Mutating a nanobody against a GIY-YIG nuclease family protein

Target, a GIY-YIG nuclease family protein from Pseudomonadota: MAVGAKDVVPNSGKTAVYSSTAEAGTVQYVGITDNIEARSAAHLSQKGIEIDAIPGLQNISRSDARAVEQVLIEYNGLDKNGGSLINKINSISTANPIYAQSLSRGTALLKAIGYPGFK

Starting nanobody: EVQLVESGGGVVQPGGSLRLSCAASGFLIGIGIMYWYRQAAGIERELIARITGPGNINYVDSVKGRFTISRDNSENTMYLQMNSLRAEDTGLYYCAKPQYNGAPYDGAKIWGQGTLVTVSS

The two are predicted to dock like this:
């Protein structure tokens, strides 16, 4: 059950959700940041990957960004789960009381921006 | 609270078919990776099938061509269609999802209670 996807808007803030895409378009890293330029430089130097902010998910609240981040981690899968992400950890614990509502919120936000796979 | 409940197990003859169900609550089953495992008496649980969020599917060789994993997001349920069943398929079948605990992933999973499949003549 969800509110209509196009009526959902993120809460305002200074956080962006970003991803890195490997050759052939596979998402290899997801994350959030309040400073995309600094984070981009760090990822390039530390992991050799390039990141881009996800259109429609910039200048949003940290809680919305974390919700979206967890959904994308689950969607693409951590490497040790059999997925494509090189991320080592998740954003929101399954034991966290807000886990279910965070997944619902993050899913609704991704649908609202037309993120691939969430239409 | 995240929960998984398996059903659909039973006794069948060799060559028969069963469809197992995994009903999910506390999360949307269609978002992330899900697993089917089985456990025969006296051995460790064996991964047999996996489906990712985008829909990529992997099977172990022993079940390829006979078992099919799928999801119905409107019912928040995952299925395992098992055809051409053999005696060695006998065991307790579990669905599972990753347990996310905020630390480097250690393979921990959230499990259902299991549903028993017995293949006997």
């Amino acid at each position: 059950m969800a509110v209509g996807a196009k009526d959902v808007v993120p809460n305002s803030g200074k956080t962006a959700v970003y991803s890195s895409t490997a050759e052939a378009g596979t998402v290899q890293y997801v994350g959030i940041t309040d400073n995309i330029e600094a984070r981009s430089a760090a990822h390039l130097s530390q992991k050799g990957i390039e990141i881009d902010a996800i259109p429609g998910l910039q200048n949003i609240s940290r809680s919305d960004a974390r919700a979206v981040e967890q959904v994308l981690i689950e969607y693409n899968g951590l490497d040790k789960n059999g997925g494509s992400l090189i991320n080592k950890i998740n954003s929101i614990s399954t034991a966290n009381p807000i886990y279910a509502q965070s997944l619902s919120r993050g899913t609704a936000l991704l649908k609202a921006i037309g993120y691939p796979g969430f239409k | 609270e995240v929960q998984l409940v398996e059903s659909g197990g039973g006794v069948v003859q060799p060559g028969g078919s069963l469809r197992l169900s995994c009903a999910a609550s506390g999360f949307l089953i269609g978002i992330g990776i899900m697993y089917w495992y089985r456990q025969a008496a006296g051995i460790e649980r064996e991964l047999i099938a996996r489906i990712t969020g985008p829909g990529n599917i992997n099977y172990v060789d022993s079940v390829k061509g006979r078992f099919t994993i799928s999801r119905d997001n409107s019912e928040n349920t995952m299925y395992l269609q098992m055809n051409s069943l053999r005696a060695e398929d006998t065991g307790l079948y579990y669905c599972a999802k990753p347990q996310y605990n905020g630390a480097p992933y250690d393979g921990a999973k959230i499990w259902g209670q299991g549903t028993l499949v017995t293949v006997s003549s």

The site spans helical target residues, including Glu74, Tyr75, Asn81 and Tyr99, and loop residues such as Leu78, Asn90 and Thr94. The nanobody meets it mainly through CDR3, with support from CDR1 and CDR2. All structures and binding outcomes here are computed, not measured. Numbering is sequential along each chain, and residues not marked as the target's are the nanobody's. Each variant is built on the current lead, initially the starting nanobody, and compared with it.

1. With P98L and N101G in CDR3, predicted binding is weaker. Leu98 rests against target Asn81 as proline did, but Gly101 loses the backbone hydrogen bond to target Asn90. The pose shifts, and the salt bridge from Lys97 to target Glu74 breaks.

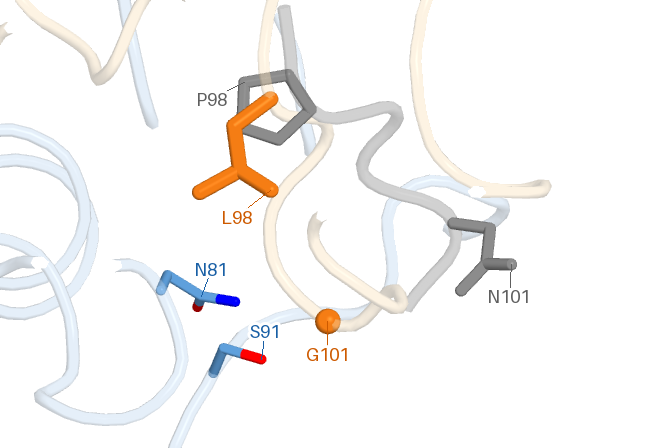
P98L and N101G near target Asn81 and Ser91, with the old binder laid onto the new pose (old side chains gray, new orange, target blue). Dashes in these pictures mark polar contacts in a single prediction; the discussion ignores those that don't recur across predictions.

2. P54A in CDR2 gives a poorer predicted binder. Both residues contact target Tyr75, so proline's ring may fit that aromatic side chain better or hold the loop in shape.

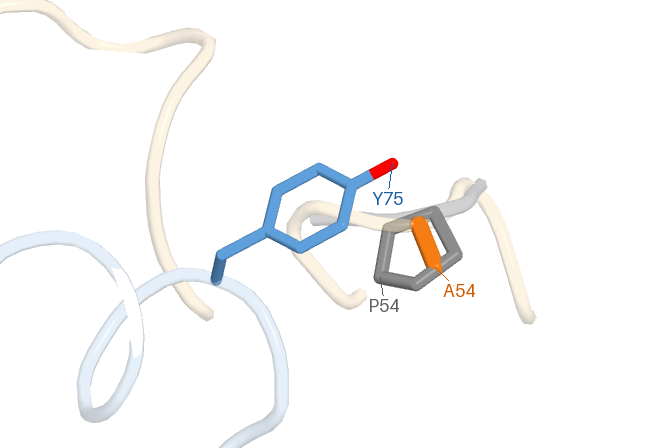
P54A beside target Tyr75.

3. A103D in CDR3 leaves predicted binding about the same. Alanine only grazed the target, whereas Asp103 and Asp106 now make backbone hydrogen bonds to target Lys80. Lost bonds from Asn101 to target Asn90 and from Tyr105 to target Asn81 may offset these. The mutation is not kept.

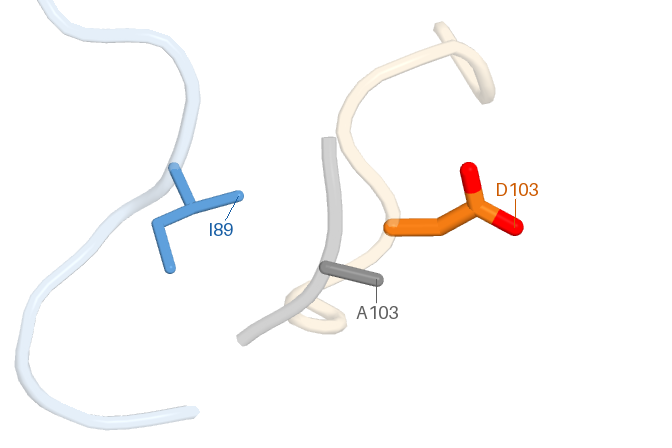
A103D beside target Ile89.

4. Predicted binding is weaker with P98Q and Y105T in CDR3. Gln98 still touches target Asn81. Tyr105 lay across target Leu78, Lys80 and Asn81, but the short threonine only brushes that lysine. This lost coverage is a plausible cause, though neither mutation is isolated.

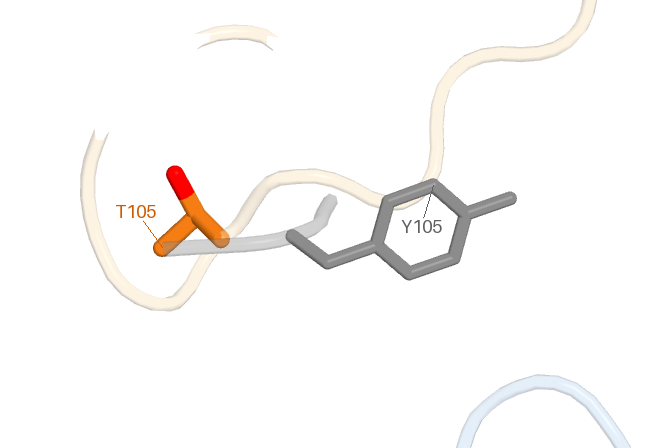
Y105T, with the old binder laid onto the new pose and no target residue close enough to draw.

5. Y100R with A103I, both in CDR3, makes a far poorer predicted binder. Tyr100 sat against target Glu74, Asn90 and Thr94, its backbone bonding to target Ser93 and Thr94, while Ala103 was peripheral. Losing the tyrosine is the likelier cause, but the variant cannot be placed reliably.

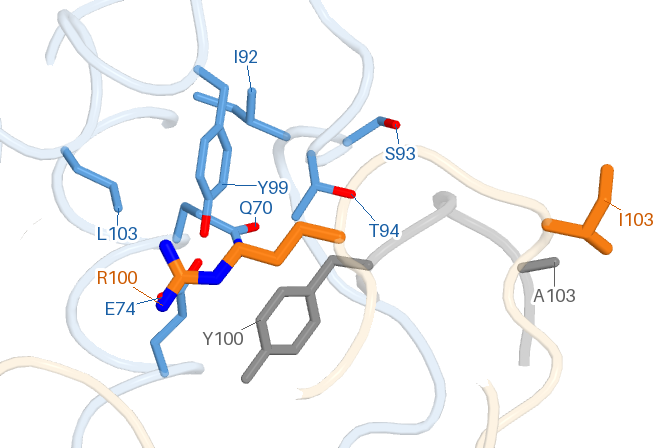
Y100R and A103I laid onto the earlier pose, near target Glu74, Ser93, Thr94 and Tyr99.

6. G32Y in CDR1 makes predicted binding weaker. Where glycine hardly reached the target, tyrosine meets target Glu74 and hydrogen-bonds to target Tyr99. However, the Lys97 salt bridge and the contacts of Val2 and Leu28 disappear, suggesting that the ring fits at the expense of other interactions.

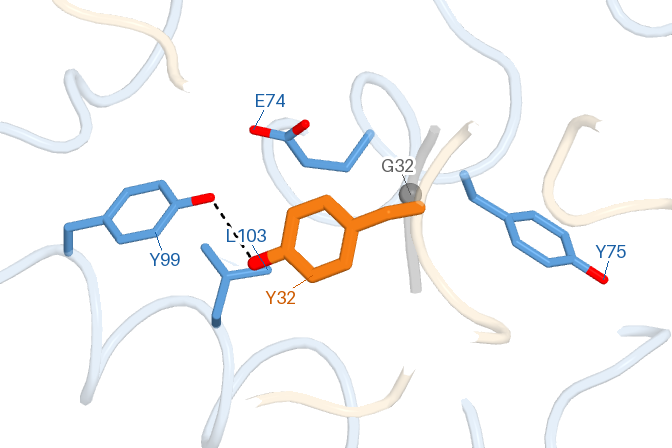
G32Y among target Glu74, Tyr75, Tyr99 and Leu103.

7. With G26W in CDR1 and P104N in CDR3, predicted binding is stronger. Trp26 only skims target Ala100, much as glycine did. Asn104 gives up proline's contact with target Ile89, and Tyr105 loses its backbone bond to target Lys88. These contacts do not explain the gain. Both mutations enter the current lead.

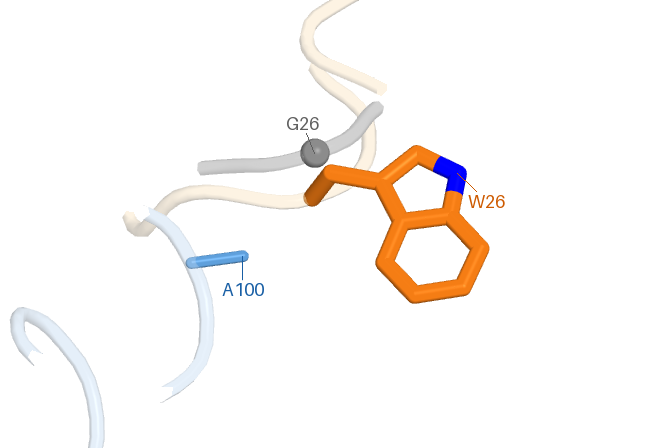
G26W beside target Ala100.

8. G53K in CDR2 and G107T in CDR3 yield a much poorer predicted binder. Lys53 contacts target Tyr75 and hydrogen-bonds to target Asn76, but loses glycine's backbone bond to that tyrosine. Thr107 scarcely reaches target Lys80. Either glycine may allow a loop shape that larger residues resist.

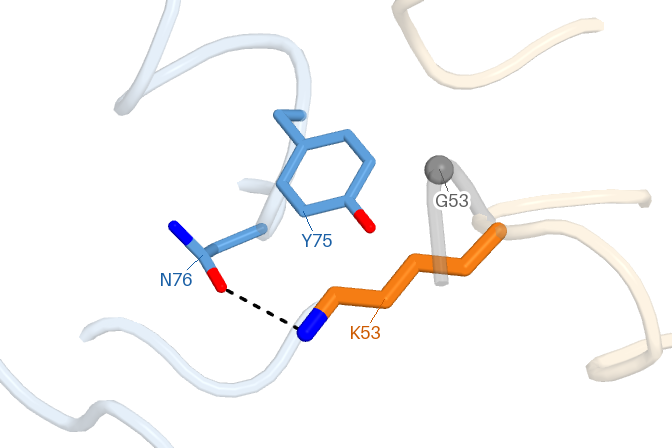
G53K beside target Tyr75 and Asn76.

9. Predicted binding is far weaker with R50Q in CDR2 and Y100L in CDR3. Arg50 touched target Gly82, and Tyr100 lay against target Glu74 and Asn90. Leucine may be a poor substitute for the flat, polar-tipped ring, but no dependable pose emerges and the two effects cannot be separated.

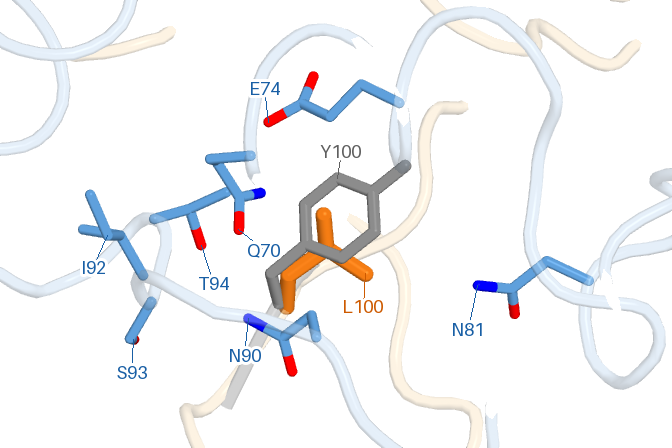
Y100L among target Glu74, Asn81, Asn90 and Thr94.

10. I33Y in CDR1 produces a better predicted binder. Isoleucine touched target Gly77 and Asn81. Tyrosine keeps both, extends over target Asn76, Gly82 and Gly83, and hydrogen-bonds to the backbone of target Asn76. Glycines leave the main chain exposed, which probably suits a flat ring with a hydroxyl. Although the backbone bonds from positions 33 and 53 and the Arg50 contact are lost, this becomes the current lead.

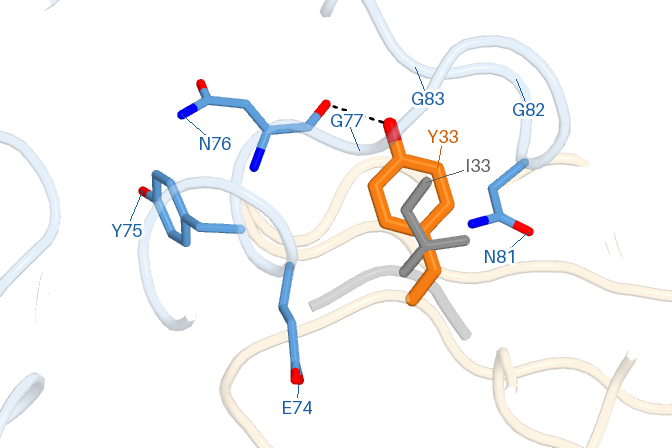
I33Y along target Asn76, Gly77, Asn81, Gly82 and Gly83.

11. With Y35M in CDR1, predicted binding is much weaker. Methionine lacks the hydroxyl that bonded to the backbone of target Asn81 and finds no lasting contact. Tyr33 also moves its hydrogen bond from target Asn76 to target Asn81, so Tyr35 may both anchor the interface and position its neighbor.

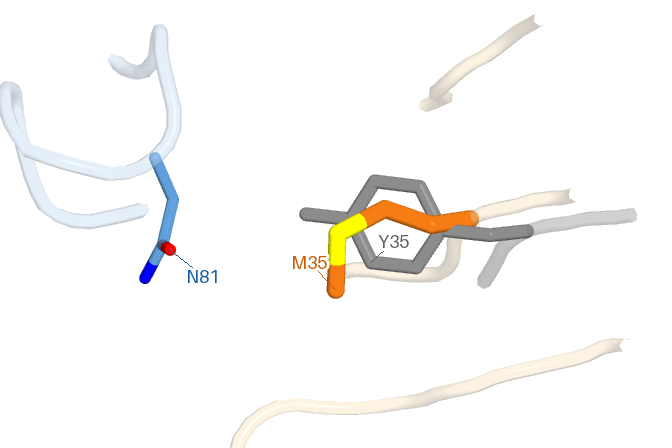
Y35M beside target Asn81.

12. G32E in CDR1 leaves predicted binding essentially unchanged. Glutamate adds contact with target Glu74 but brings two negative charges together, while Ile31 gains a backbone bond to target Tyr75. The gains and the repulsion may cancel, and the current lead keeps Gly32.

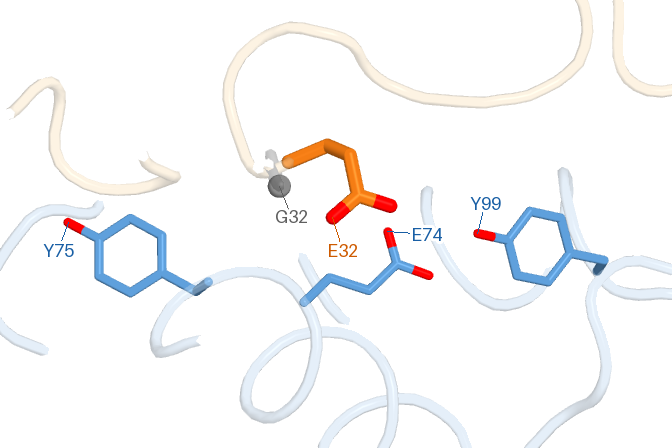
G32E near target Glu74, Tyr75 and Tyr99.

13. P98L, now alone, gives a poorer predicted binder. Leucine retains the contact with target Asn81, but Tyr33 stops packing there and Tyr35 loses its hydrogen bond. The compact proline seems to let both tyrosines settle around that asparagine.

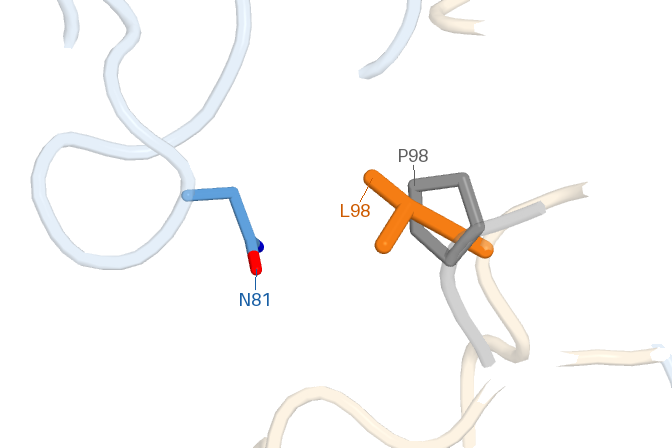
P98L beside target Asn81.

14. W26G in CDR1 and P54G in CDR2 make predicted binding far weaker. They remove side chains that rest on target Ala100 and Tyr75, respectively, in the current lead. Lost packing and looser loops could both matter, though the new pose is too uncertain to tell.

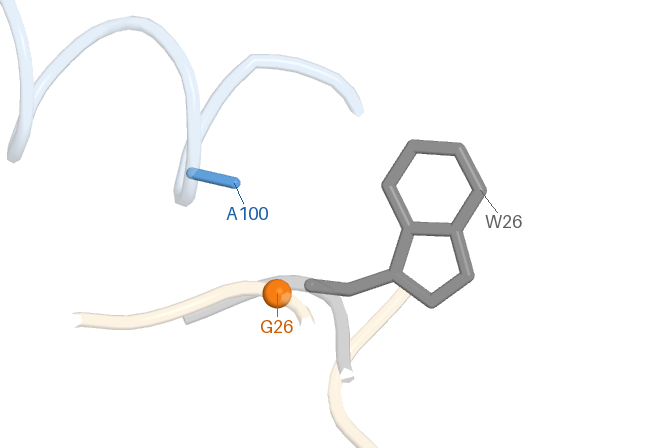
W26G beside target Ala100.

15. The variant with Y33V in CDR1 and Y105D in CDR3 is a poorer predicted binder. Val33 trades tyrosine's broad contact for a backbone bond to target Glu74. Asp105 only grazes target Leu78 and Lys80, forming no salt bridge. Both replacements appear too small to cover what the rings did.

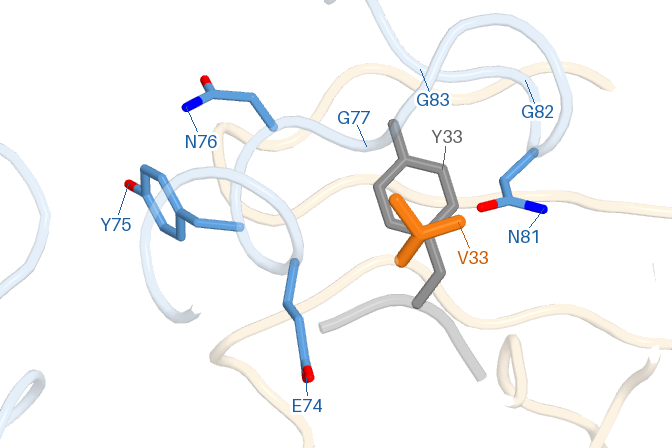
Y33V near target Glu74, Asn76, Gly77 and Asn81.

16. Predicted binding is much weaker with Y35S in CDR1 and Y100D in CDR3. Serine is probably too short to inherit the bond to target Asn81, and aspartate would put negative charge where the ring met target Glu74. No trustworthy pose is available to check either idea.

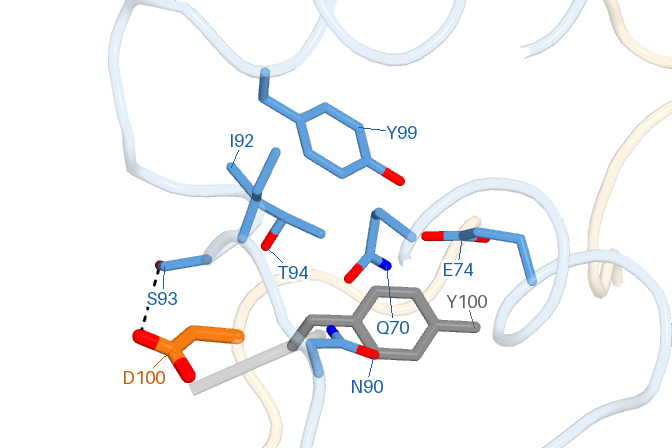
Y100D among target Glu74, Asn90, Ser93 and Thr94.

17. Y33I in CDR1 with P54A in CDR2 gives a far poorer predicted binder. Ile33 keeps only target Gly77 and Asn81, and Ala54 nearly loses touch with target Tyr75. Variants 2 and 10 suggest that both mutations contribute.

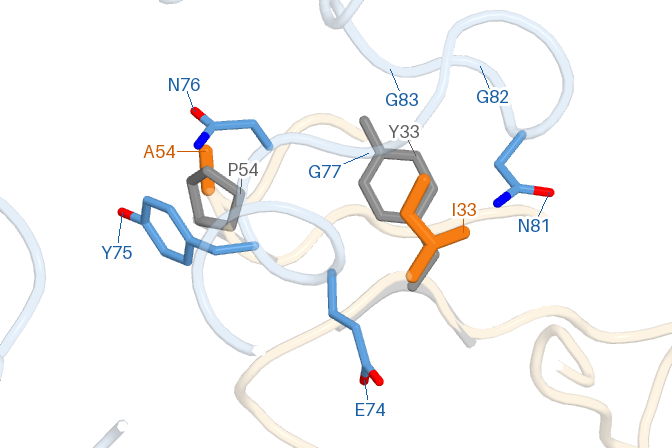
Y33I and P54A near target Tyr75, Asn76, Gly77 and Asn81.

18. Y105F in CDR3 makes a comparable predicted binder. Phenylalanine loses the hydrogen bond to target Asn81, still covers target Leu78, Lys80 and Asn81, and gains a backbone bond to target Lys88. The ring appears to matter more than the hydroxyl. The current lead keeps Tyr105.

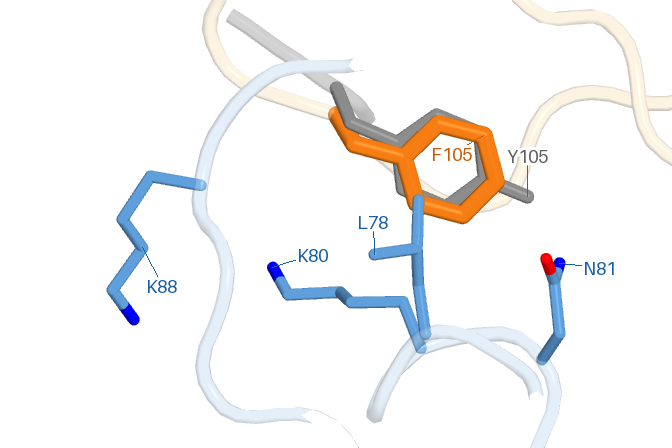
Y105F among target Leu78, Lys80, Asn81 and Lys88.

The best design overall is variant 10, carrying G26W, I33Y and P104N. It is a better predicted binder than the starting nanobody, and its interface is modelled with moderate confidence.

Final sequence: EVQLVESGGGVVQPGGSLRLSCAASWFLIGIGYMYWYRQAAGIERELIARITGPGNINYVDSVKGRFTISRDNSENTMYLQMNSLRAEDTGLYYCAKPQYNGANYDGAKIWGQGTLVTVSS

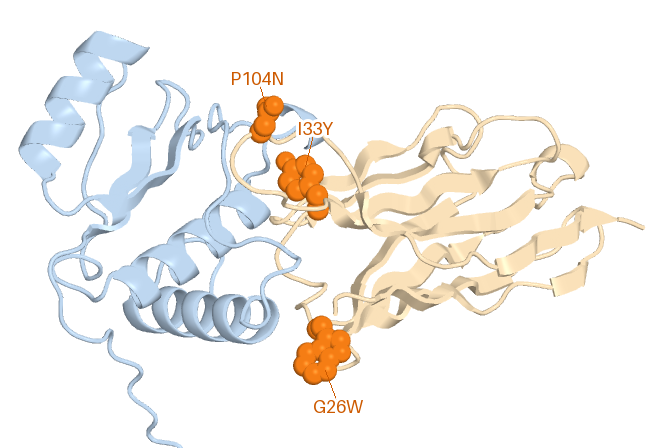
The final complex, with the target pale blue, the nanobody pale orange and side chains that differ from the start as orange spheres.

Against this target, the predictions favor aromatic side chains gathered around target Asn81: Tyr33 over the glycine-rich surface, Tyr35 bonding to the target backbone, and tyrosine or phenylalanine at 105. They favor proline at 98 within that cluster and at 54 against target Tyr75. Tyr100, reaching from target Glu74 to the loop around target Thr94, also looks central, although it is only ever mutated alongside another residue. Trp26 and Asn104 are favored as a pair, for unclear reasons.

The predictions disfavor non-aromatic replacements for these tyrosines, loss of either proline, a bulky ring at 32, and lysine at 53 combined with threonine at 107. Acidic side chains at 32 or 103 are tolerated but bring no predicted gain.